The target was a YopX family protein from an unclassified Paenibacillus.

Target sequence: MSRQPKYRAWYKPLGVMIEPEKLEMINFEVKVLGVYLKMDGRGFHKLRLSDFELMLYTGVYDDPFNEDEVEIADGDIIRFECEDIGTVICEVKFQICEFLLISNSFPDGFMRLGEAAEFDREHSWIPFSQRLGNIYENPELFG

Starting binder sequence: NFSNMSPKGRRIHYQISKAIADLKYLSRAIKAAEENGSKDLKALQAEYDFTAKRKEALEKELEKQ

The predicted pose of the binder on its target:
């Protein structure tokens, strides 16, 4: 049984994040999203896909030592304590077919998620990491 | 904050994080075993108890760092 993709969506016209529980459906064929959003006197809307930035969830969490378990997604900004480099603030980016951790502090400008993550039974996480926010709601954190 | 840890402190911190992740997995596995009447329930509970005690010991060791 394959895991279904999980998304959040940034609605560009209003600058609001639609969390996964408010995202009723995505139809890639007709390019429409069904979202629960209080707007224009209504609570549900079918909106154009082109008005959104979709962010795929990784299935990987920040460090379990943190108080709350947080699943990391495309567009997240994380603090990552990398051995030999120190503290790195990086952007999580889904590019082509993989997730990257993007920062000029890395020698090549990035690190692959698979290199940073621990995969153990049905739980995966990035040791010594903490999600700080994301590039849409917290642009000041990265730049 | 993860910065400023000694190498030993970093190893202990990692082992605590792993224990927390293991306990989360075991909690879900125990719940499933209870619901399905699995014969594995007793072994899963024993692993949970061992892991919880190990986490406690590691936390005390971390405090010494």
């Amino acid at each position: 049984m394959s895991r279904q993709p999980k998304y959040r969506a940034w609605y560009k016209p209003l600058g609001v994040m639609i969390e996964p529980e408010k995202l009723e459906m995505i139809n890639f064929e007709v390019k429409v999203l069904g979202v629960y959003l209080k707007m224009d006197g209504r609570g549900f809307h079918k909106l154009r896909l082109s008005d959104f930035e979709l962010m795929l969830y990784t299935g990987v969490y920040d460090d379990p030592f943190n108080e709350d378990e947080v699943e990391i997604a495309d567009g997240d900004i994380i603090r990552f304590e990398c051995e030999d480099i120190g503290t790195v603030i990086c952007e999580v980016k889904f590019q082509i077919c993989e997730f990257l951790l993007i920062s000029n502090s890395f020698p090549d400008g990035f690190m692959r998620l698979g290199e940073a993550a621990e995969f153990d039974r049905e739980h995966s996480w990035i040791p010594f990491s903490q999600r700080l926010g994301n590039i849409y709601e917290n642009p000041e954190l990265f730049g | 904050n993860f910065s400023n840890m000694s190498p030993k402190g970093r190893r202990i911190h990692y082992q605590i994080s792993k224990a927390i992740a293991d306990l989360k997995y075991l909690s879900r596995a125990i719940k499933a075993a209870e619901e399905n009447g699995s014969k594995d329930l007793k072994a899963l509970q024993a692993e949970y108890d061992f892991t919880a005690k190990r986490k406690e010991a590691l936390e005390k060791e971390l405090e010494k760092q």

All structures and outcomes described here came from computation rather than from experimental measurement.

The mutant R10Y+A21K scored far below the starting design, which remained the parent. In the binder's first helix, Arg10 had hydrogen-bonded to the backbone of target Glu81 and touched Glu83 and Phe128; tyrosine still bonded to Glu81 but left Glu83. Lys21 reached further than alanine and paired with target Asp120, while binder Asp22 and Tyr25 both lost hold of target Arg121. The new salt bridge may have come at the expense of an existing one, although the two edits were not separated.

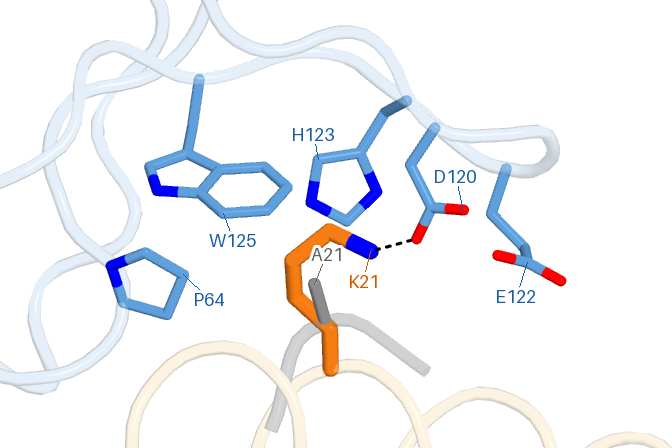
The A21K edit near target Pro64, Asp120, His123 and Trp125, with the old side chain in gray, the new one in orange and target residues in blue. Dashes in these pictures mark polar contacts in a single prediction; the text counts only contacts that most of the models share.

Y25W+L62Y was predicted to bind more tightly and became the parent. Trp25 lay against target Arg121 and Glu122, as tyrosine had, and Tyr62 in the second helix took over leucine's contact with target Phe65. Larger aromatic surfaces may have covered the same partners better, but the contacts did not explain the gain, and the binder's N-terminal loop even lost some of its own.

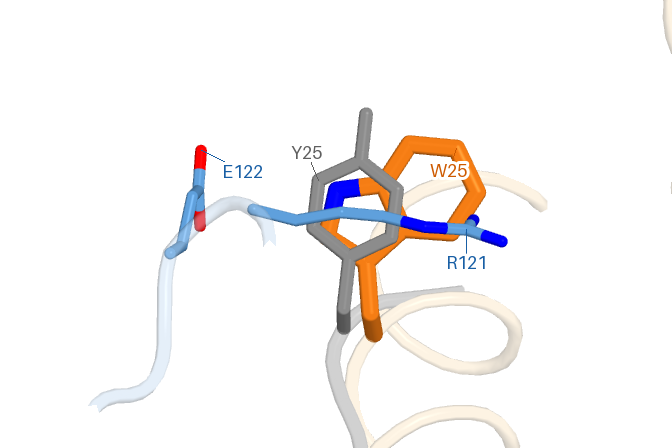
The Y25W edit beside target Arg121 and Glu122.

F2L+R10M scored above the parent, and both edits were carried forward. Leu2 kept phenylalanine's contacts with target Glu81 and Phe128. Arg10 had touched only Phe128 in this parent, whereas Met10 also reached Glu81, and binder Tyr14 now met Phe128 as well. A flexible, uncharged side chain plausibly suited the nonpolar cluster around that target ring.

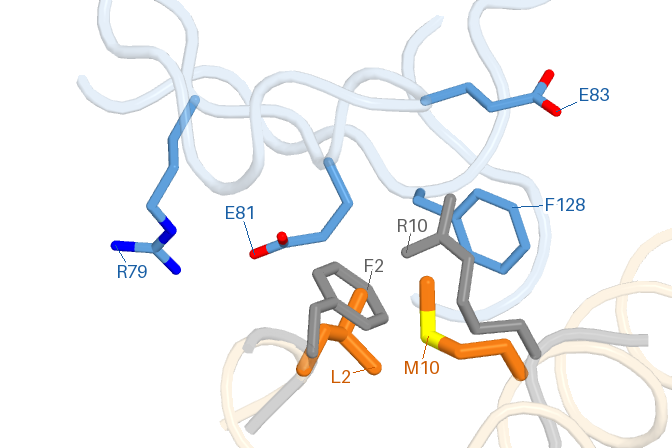
The F2L and R10M edits with target Arg79, Glu81, Glu83 and Phe128.

The single edit K24Y gave a mutant predicted to bind far more weakly. Binder Lys24 had formed a salt bridge with target Glu69, which a neutral tyrosine could not reproduce. The mutant could not be placed reliably on the target, so its contacts were unknown, but the lost charge pair or the added bulk was a likely cause.

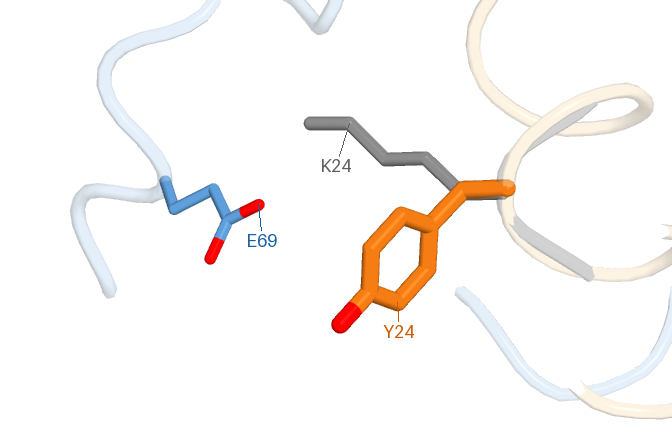
The K24Y edit near target Glu69, with the mutant laid onto the parent's pose.

N1W+H13M scored far below the parent. Binder Asn1 had had no stable partner, and tryptophan there reached target Phe128. Met13 touched target Phe65 and Phe128, just as His13 had. The contacts therefore left the decline unexplained; perhaps a flat ring fitted between the two phenylalanines better than methionine, or the tryptophan crowded the site.

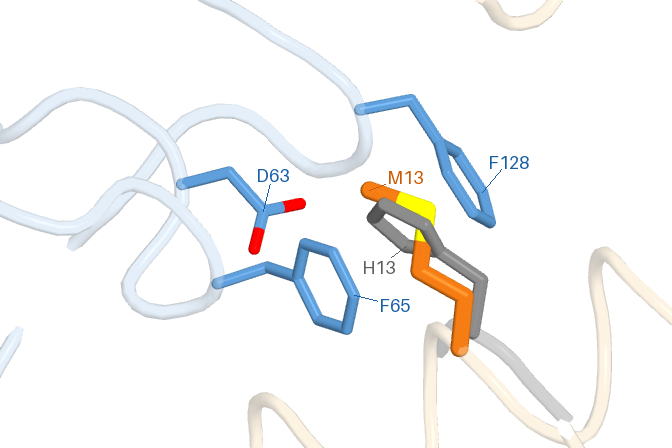
The H13M edit among target Asp63, Phe65 and Phe128.

With A21I, predicted binding became tighter, and this mutant took over as the parent. Alanine at this first-helix position had touched only target Trp125 in the previous parent. Isoleucine kept that contact and extended to Pro64, Arg121 and His123. Its branched hydrocarbon apparently filled space that a methyl group had left open, without introducing a charge.

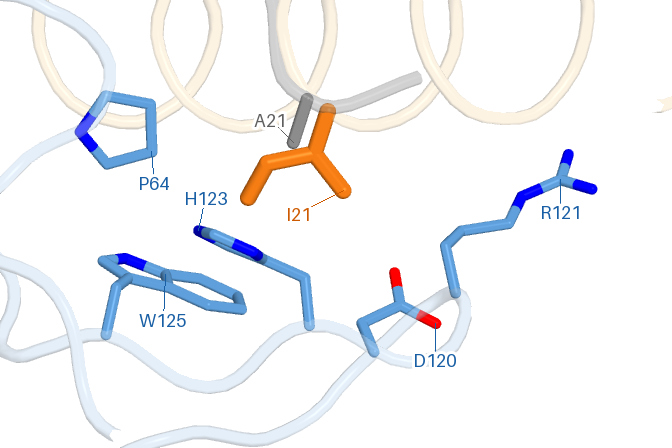
The A21I edit amid target Pro64, Asp120, Arg121, His123 and Trp125.

M10E+I20T was predicted to bind far more weakly than the parent. Where Met10 had rested against target Glu81 and Phe128, glutamate only grazed Phe128, and its charge was probably unwelcome near Glu81. Thr20 still met target Pro64, though with less nonpolar surface than isoleucine offered. Binder Ile21 and Glu47 also lost their contact and salt bridge, respectively, with target Arg121. Either edit could have been responsible.

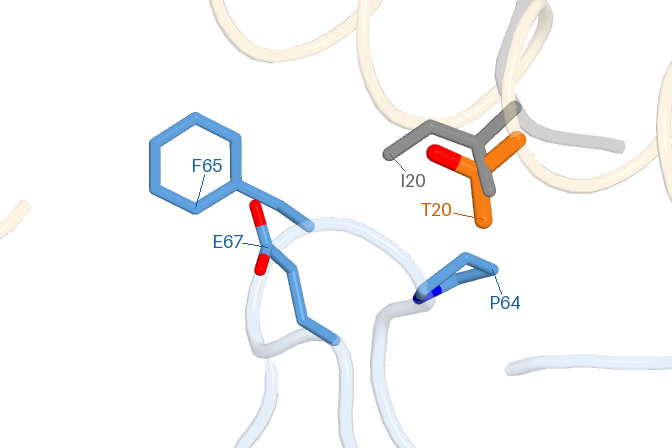
The I20T edit with target Pro64, Phe65 and Glu67.

The mutant L2H+Y14I scored far below the parent. His2 stayed beside target Glu81 but lost Phe128. Ile14 preserved tyrosine's contacts with target Pro127 and Phe128, yet had no group with which to hydrogen-bond to Glu118. Binder Lys18 meanwhile switched its salt bridge from target Asp120 to Glu118, suggesting that the edits had rearranged a polar network extending beyond their own positions.

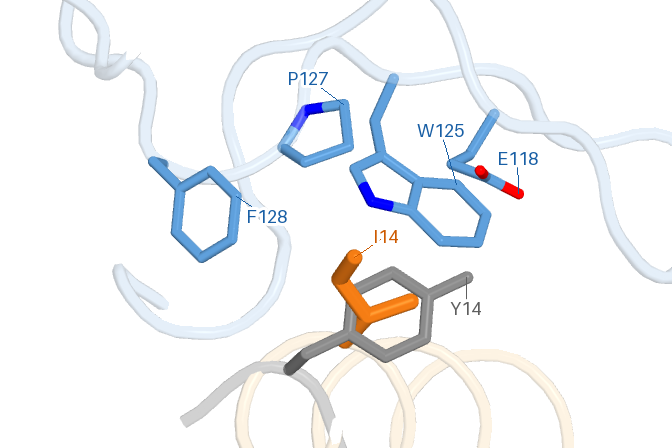
The Y14I edit near target Glu118, Trp125, Pro127 and Phe128.

Weaker binding was predicted for L2F+Y14N. Phe2 had the same target partners as leucine, Glu81 and Phe128. Asn14, though polar, was apparently too short to stand in for tyrosine: it lost target Glu118 and Pro127 and retained only Phe128. The salt bridge from binder Lys18 to target Asp120 disappeared again, so the contacts pointed toward position 14.

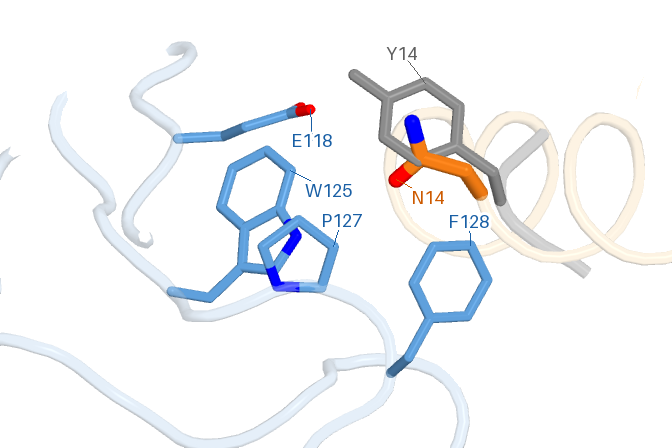
The Y14N edit with target Glu118, Trp125, Pro127 and Phe128.

K18M+E47S fell far below the parent. Met18 remained against target Trp125 and touched Asp120, but could not replace lysine's salt bridge to that aspartate. In the second helix, Ser47 made no lasting contact where glutamate had paired with target Arg121, and binder Ile21 also lost that arginine. Removing complementary charges probably cost more than the remaining packing could supply, though the share of each edit was unknown.

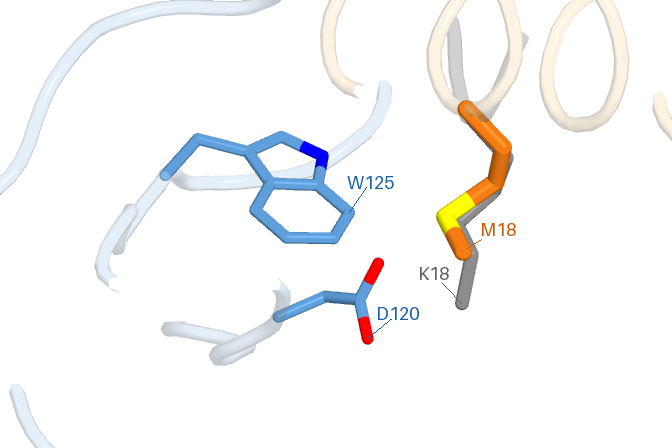
The K18M edit beside target Asp120 and Trp125.

L2F alone scored about level with the parent, which kept its leucine. Both side chains touched target Glu81 and Phe128, so this loop position seemed to accept either nonpolar shape. By inference, R10M had supplied the gain in F2L+R10M, and Y14N had caused the loss in L2F+Y14N.

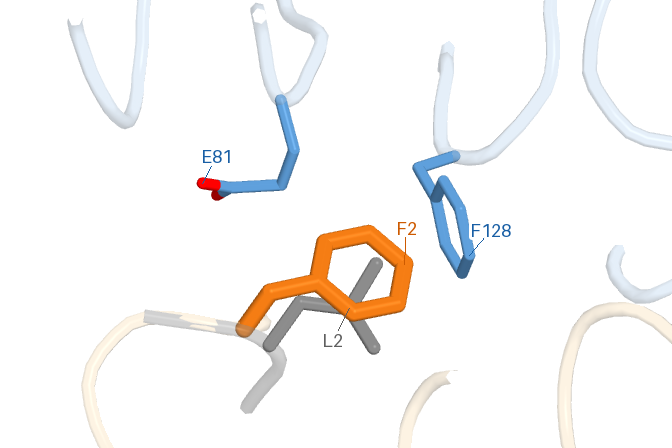
The L2F edit beside target Glu81 and Phe128.

For H13D+I20R, predicted binding was far weaker. Binder His13 had lain against target Phe65 and Phe128, and Ile20 against Pro64. No dependable arrangement of the mutant complex emerged, so new contacts could not be assigned. Both edits put charges where the target presented nonpolar rings, which would offer little compensation for stripping water from a charged group.

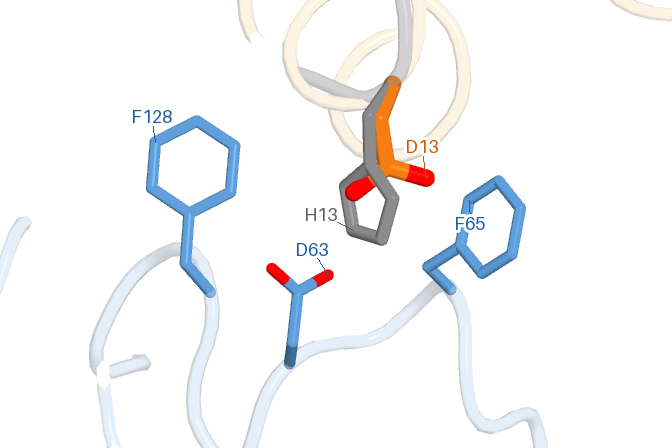
The H13D edit near target Asp63, Phe65 and Phe128, with the mutant superimposed on the parent's pose.

I21A+Y62L, which restored two starting residues, scored below the parent. Ala21 held on to target Pro64 and Trp125 but no longer reached Arg121 or His123, while Leu62 met target Phe65 as tyrosine had. The result agreed with the earlier benefit of isoleucine at position 21 and left the contribution of position 62 unresolved.

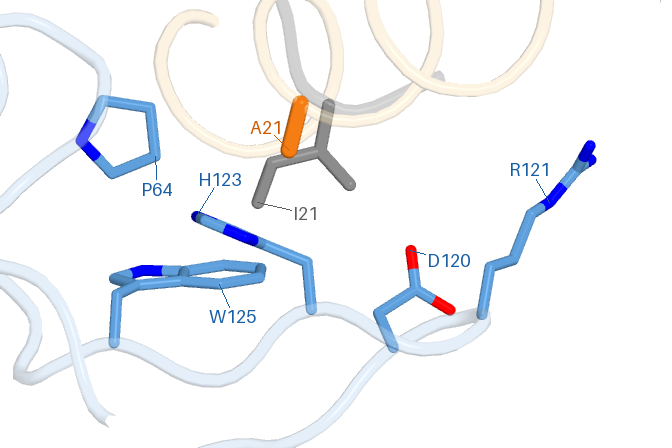
The I21A edit amid target Pro64, Asp120, Arg121, His123 and Trp125.

The mutant S17M+I21W was predicted to bind far more weakly, and its position on the target was uncertain. In the parent, the small Ser17 had hydrogen-bonded to target Asp63 and touched Pro64, while Ile21 sat among Pro64, Arg121, His123 and Trp125. The edits removed a hydroxyl and enlarged two side chains one helical turn apart, which may have overfilled this part of the interface.

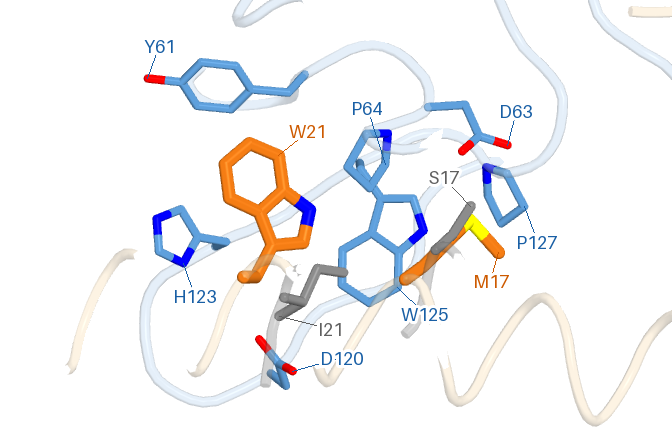
The S17M and I21W edits with target Tyr61, Asp63, Pro64, His123 and Trp125.

L2N+I21T scored below the parent. Asn2 only brushed target Glu81 and gave up Phe128, which binder Met5 now touched. Thr21 kept isoleucine's contacts with target Pro64, His123 and Trp125 but lost Arg121. Each edit exchanged a hydrocarbon for a smaller, polar side chain, so poorer packing at either site could have accounted for the decline.

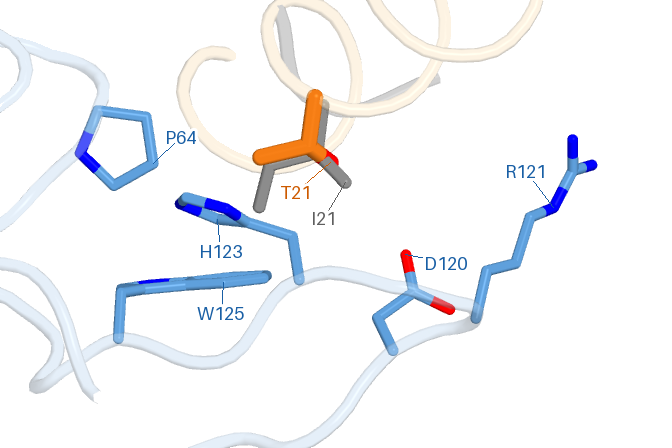
The I21T edit among target Pro64, Asp120, Arg121, His123 and Trp125.

Y14H left predicted binding essentially unchanged, and tyrosine was retained. His14 preserved the hydrogen bond to target Glu118 and the contacts with Pro127 and Phe128, and it also touched Trp125. Unlike the mutants carrying isoleucine or asparagine here, this one kept binder Lys18 paired with target Asp120. The position appeared to need a ring able to donate a hydrogen bond, rather than tyrosine in particular.

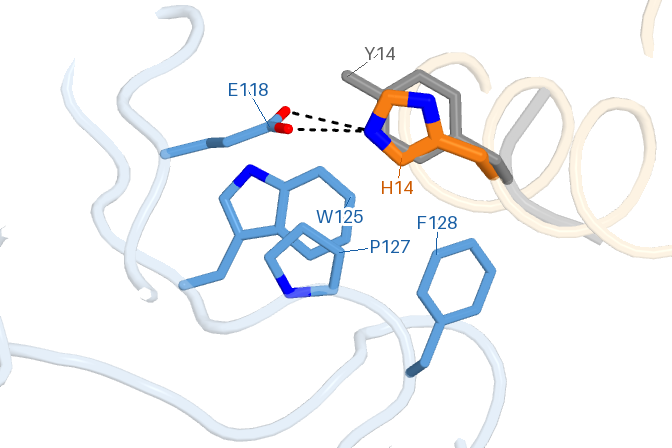
The Y14H edit near target Glu118, Trp125, Pro127 and Phe128.

I20L+K24Y scored far below the parent and yielded no trustworthy model of the complex. Binder Ile20 had touched target Pro64, and Lys24 had paired with target Glu69. Because K24Y alone had already produced a large loss, it was sufficient to explain this one, and little could be learned about leucine at position 20.

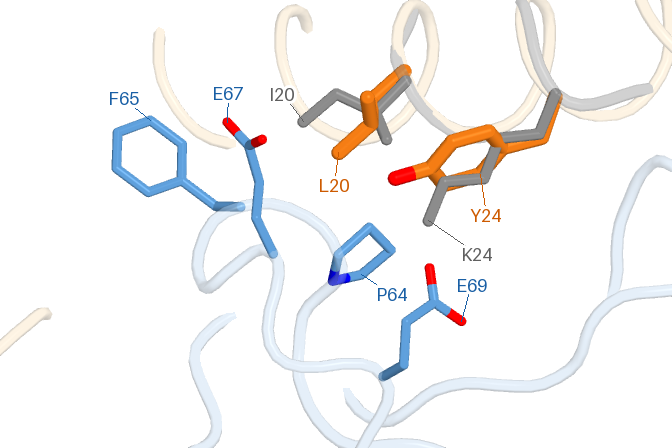
The I20L and K24Y edits near target Pro64, Phe65, Glu67 and Glu69, with the mutant laid onto the parent's pose.

The reversion W25Y scored on a par with the parent and was not adopted. Trp25 had touched only target Arg121 in this parent, whereas tyrosine reached both Arg121 and Glu122. Either ring seemed adequate for covering the arginine. This hinted that L62Y had mattered more in Y25W+L62Y, although that edit was never tested alone.

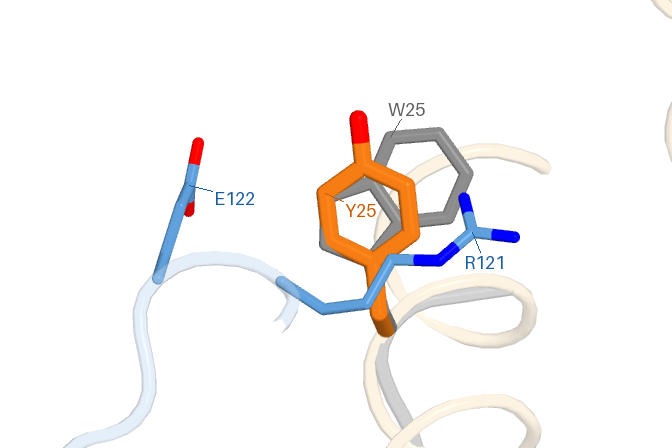
The W25Y edit beside target Arg121 and Glu122.

The best design overall was thus the parent established by A21I, carrying F2L+R10M+A21I+Y25W+L62Y. It was predicted to bind far more tightly than the starting design, and its interface was modelled with confidence.

Final binder sequence: NLSNMSPKGMRIHYQISKAIIDLKWLSRAIKAAEENGSKDLKALQAEYDFTAKRKEALEKEYEKQ

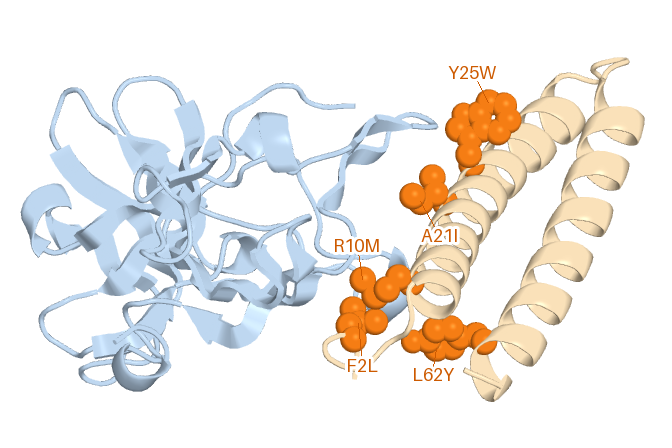
The whole final complex, with the target in pale blue, the binder in pale orange and the side chains that differ from the start as orange spheres.

Taken together, the predictions favored a binder whose first helix covered the target's exposed rings with side chains of fitting size. Around target Phe128, this meant methionine at binder position 10 and either leucine or phenylalanine at loop position 2. Binder His13, Ile16 and Tyr62 covered target Phe65, while Ile20 and Ser17 met Pro64, the serine also bonding to Asp63. The clearest single gain came from isoleucine at position 21, a medium-sized nonpolar residue set among target Pro64, Arg121, His123 and Trp125. Position 25 accepted tyrosine or tryptophan.

The predictions also favored keeping the polar partners around this packing: tyrosine or histidine at binder position 14 for target Glu118, Lys18 for target Asp120, Lys24 for target Glu69, and Asp22 and Glu47 for target Arg121. They disfavored mutants that broke these pairs, put acidic residues at positions 10 or 13, or placed polar or charged ones at 2, 20 or 21, as well as the one that enlarged 17 and 21 together. Most of these cautions rested on paired edits, so they applied more firmly to the combinations than to any one residue.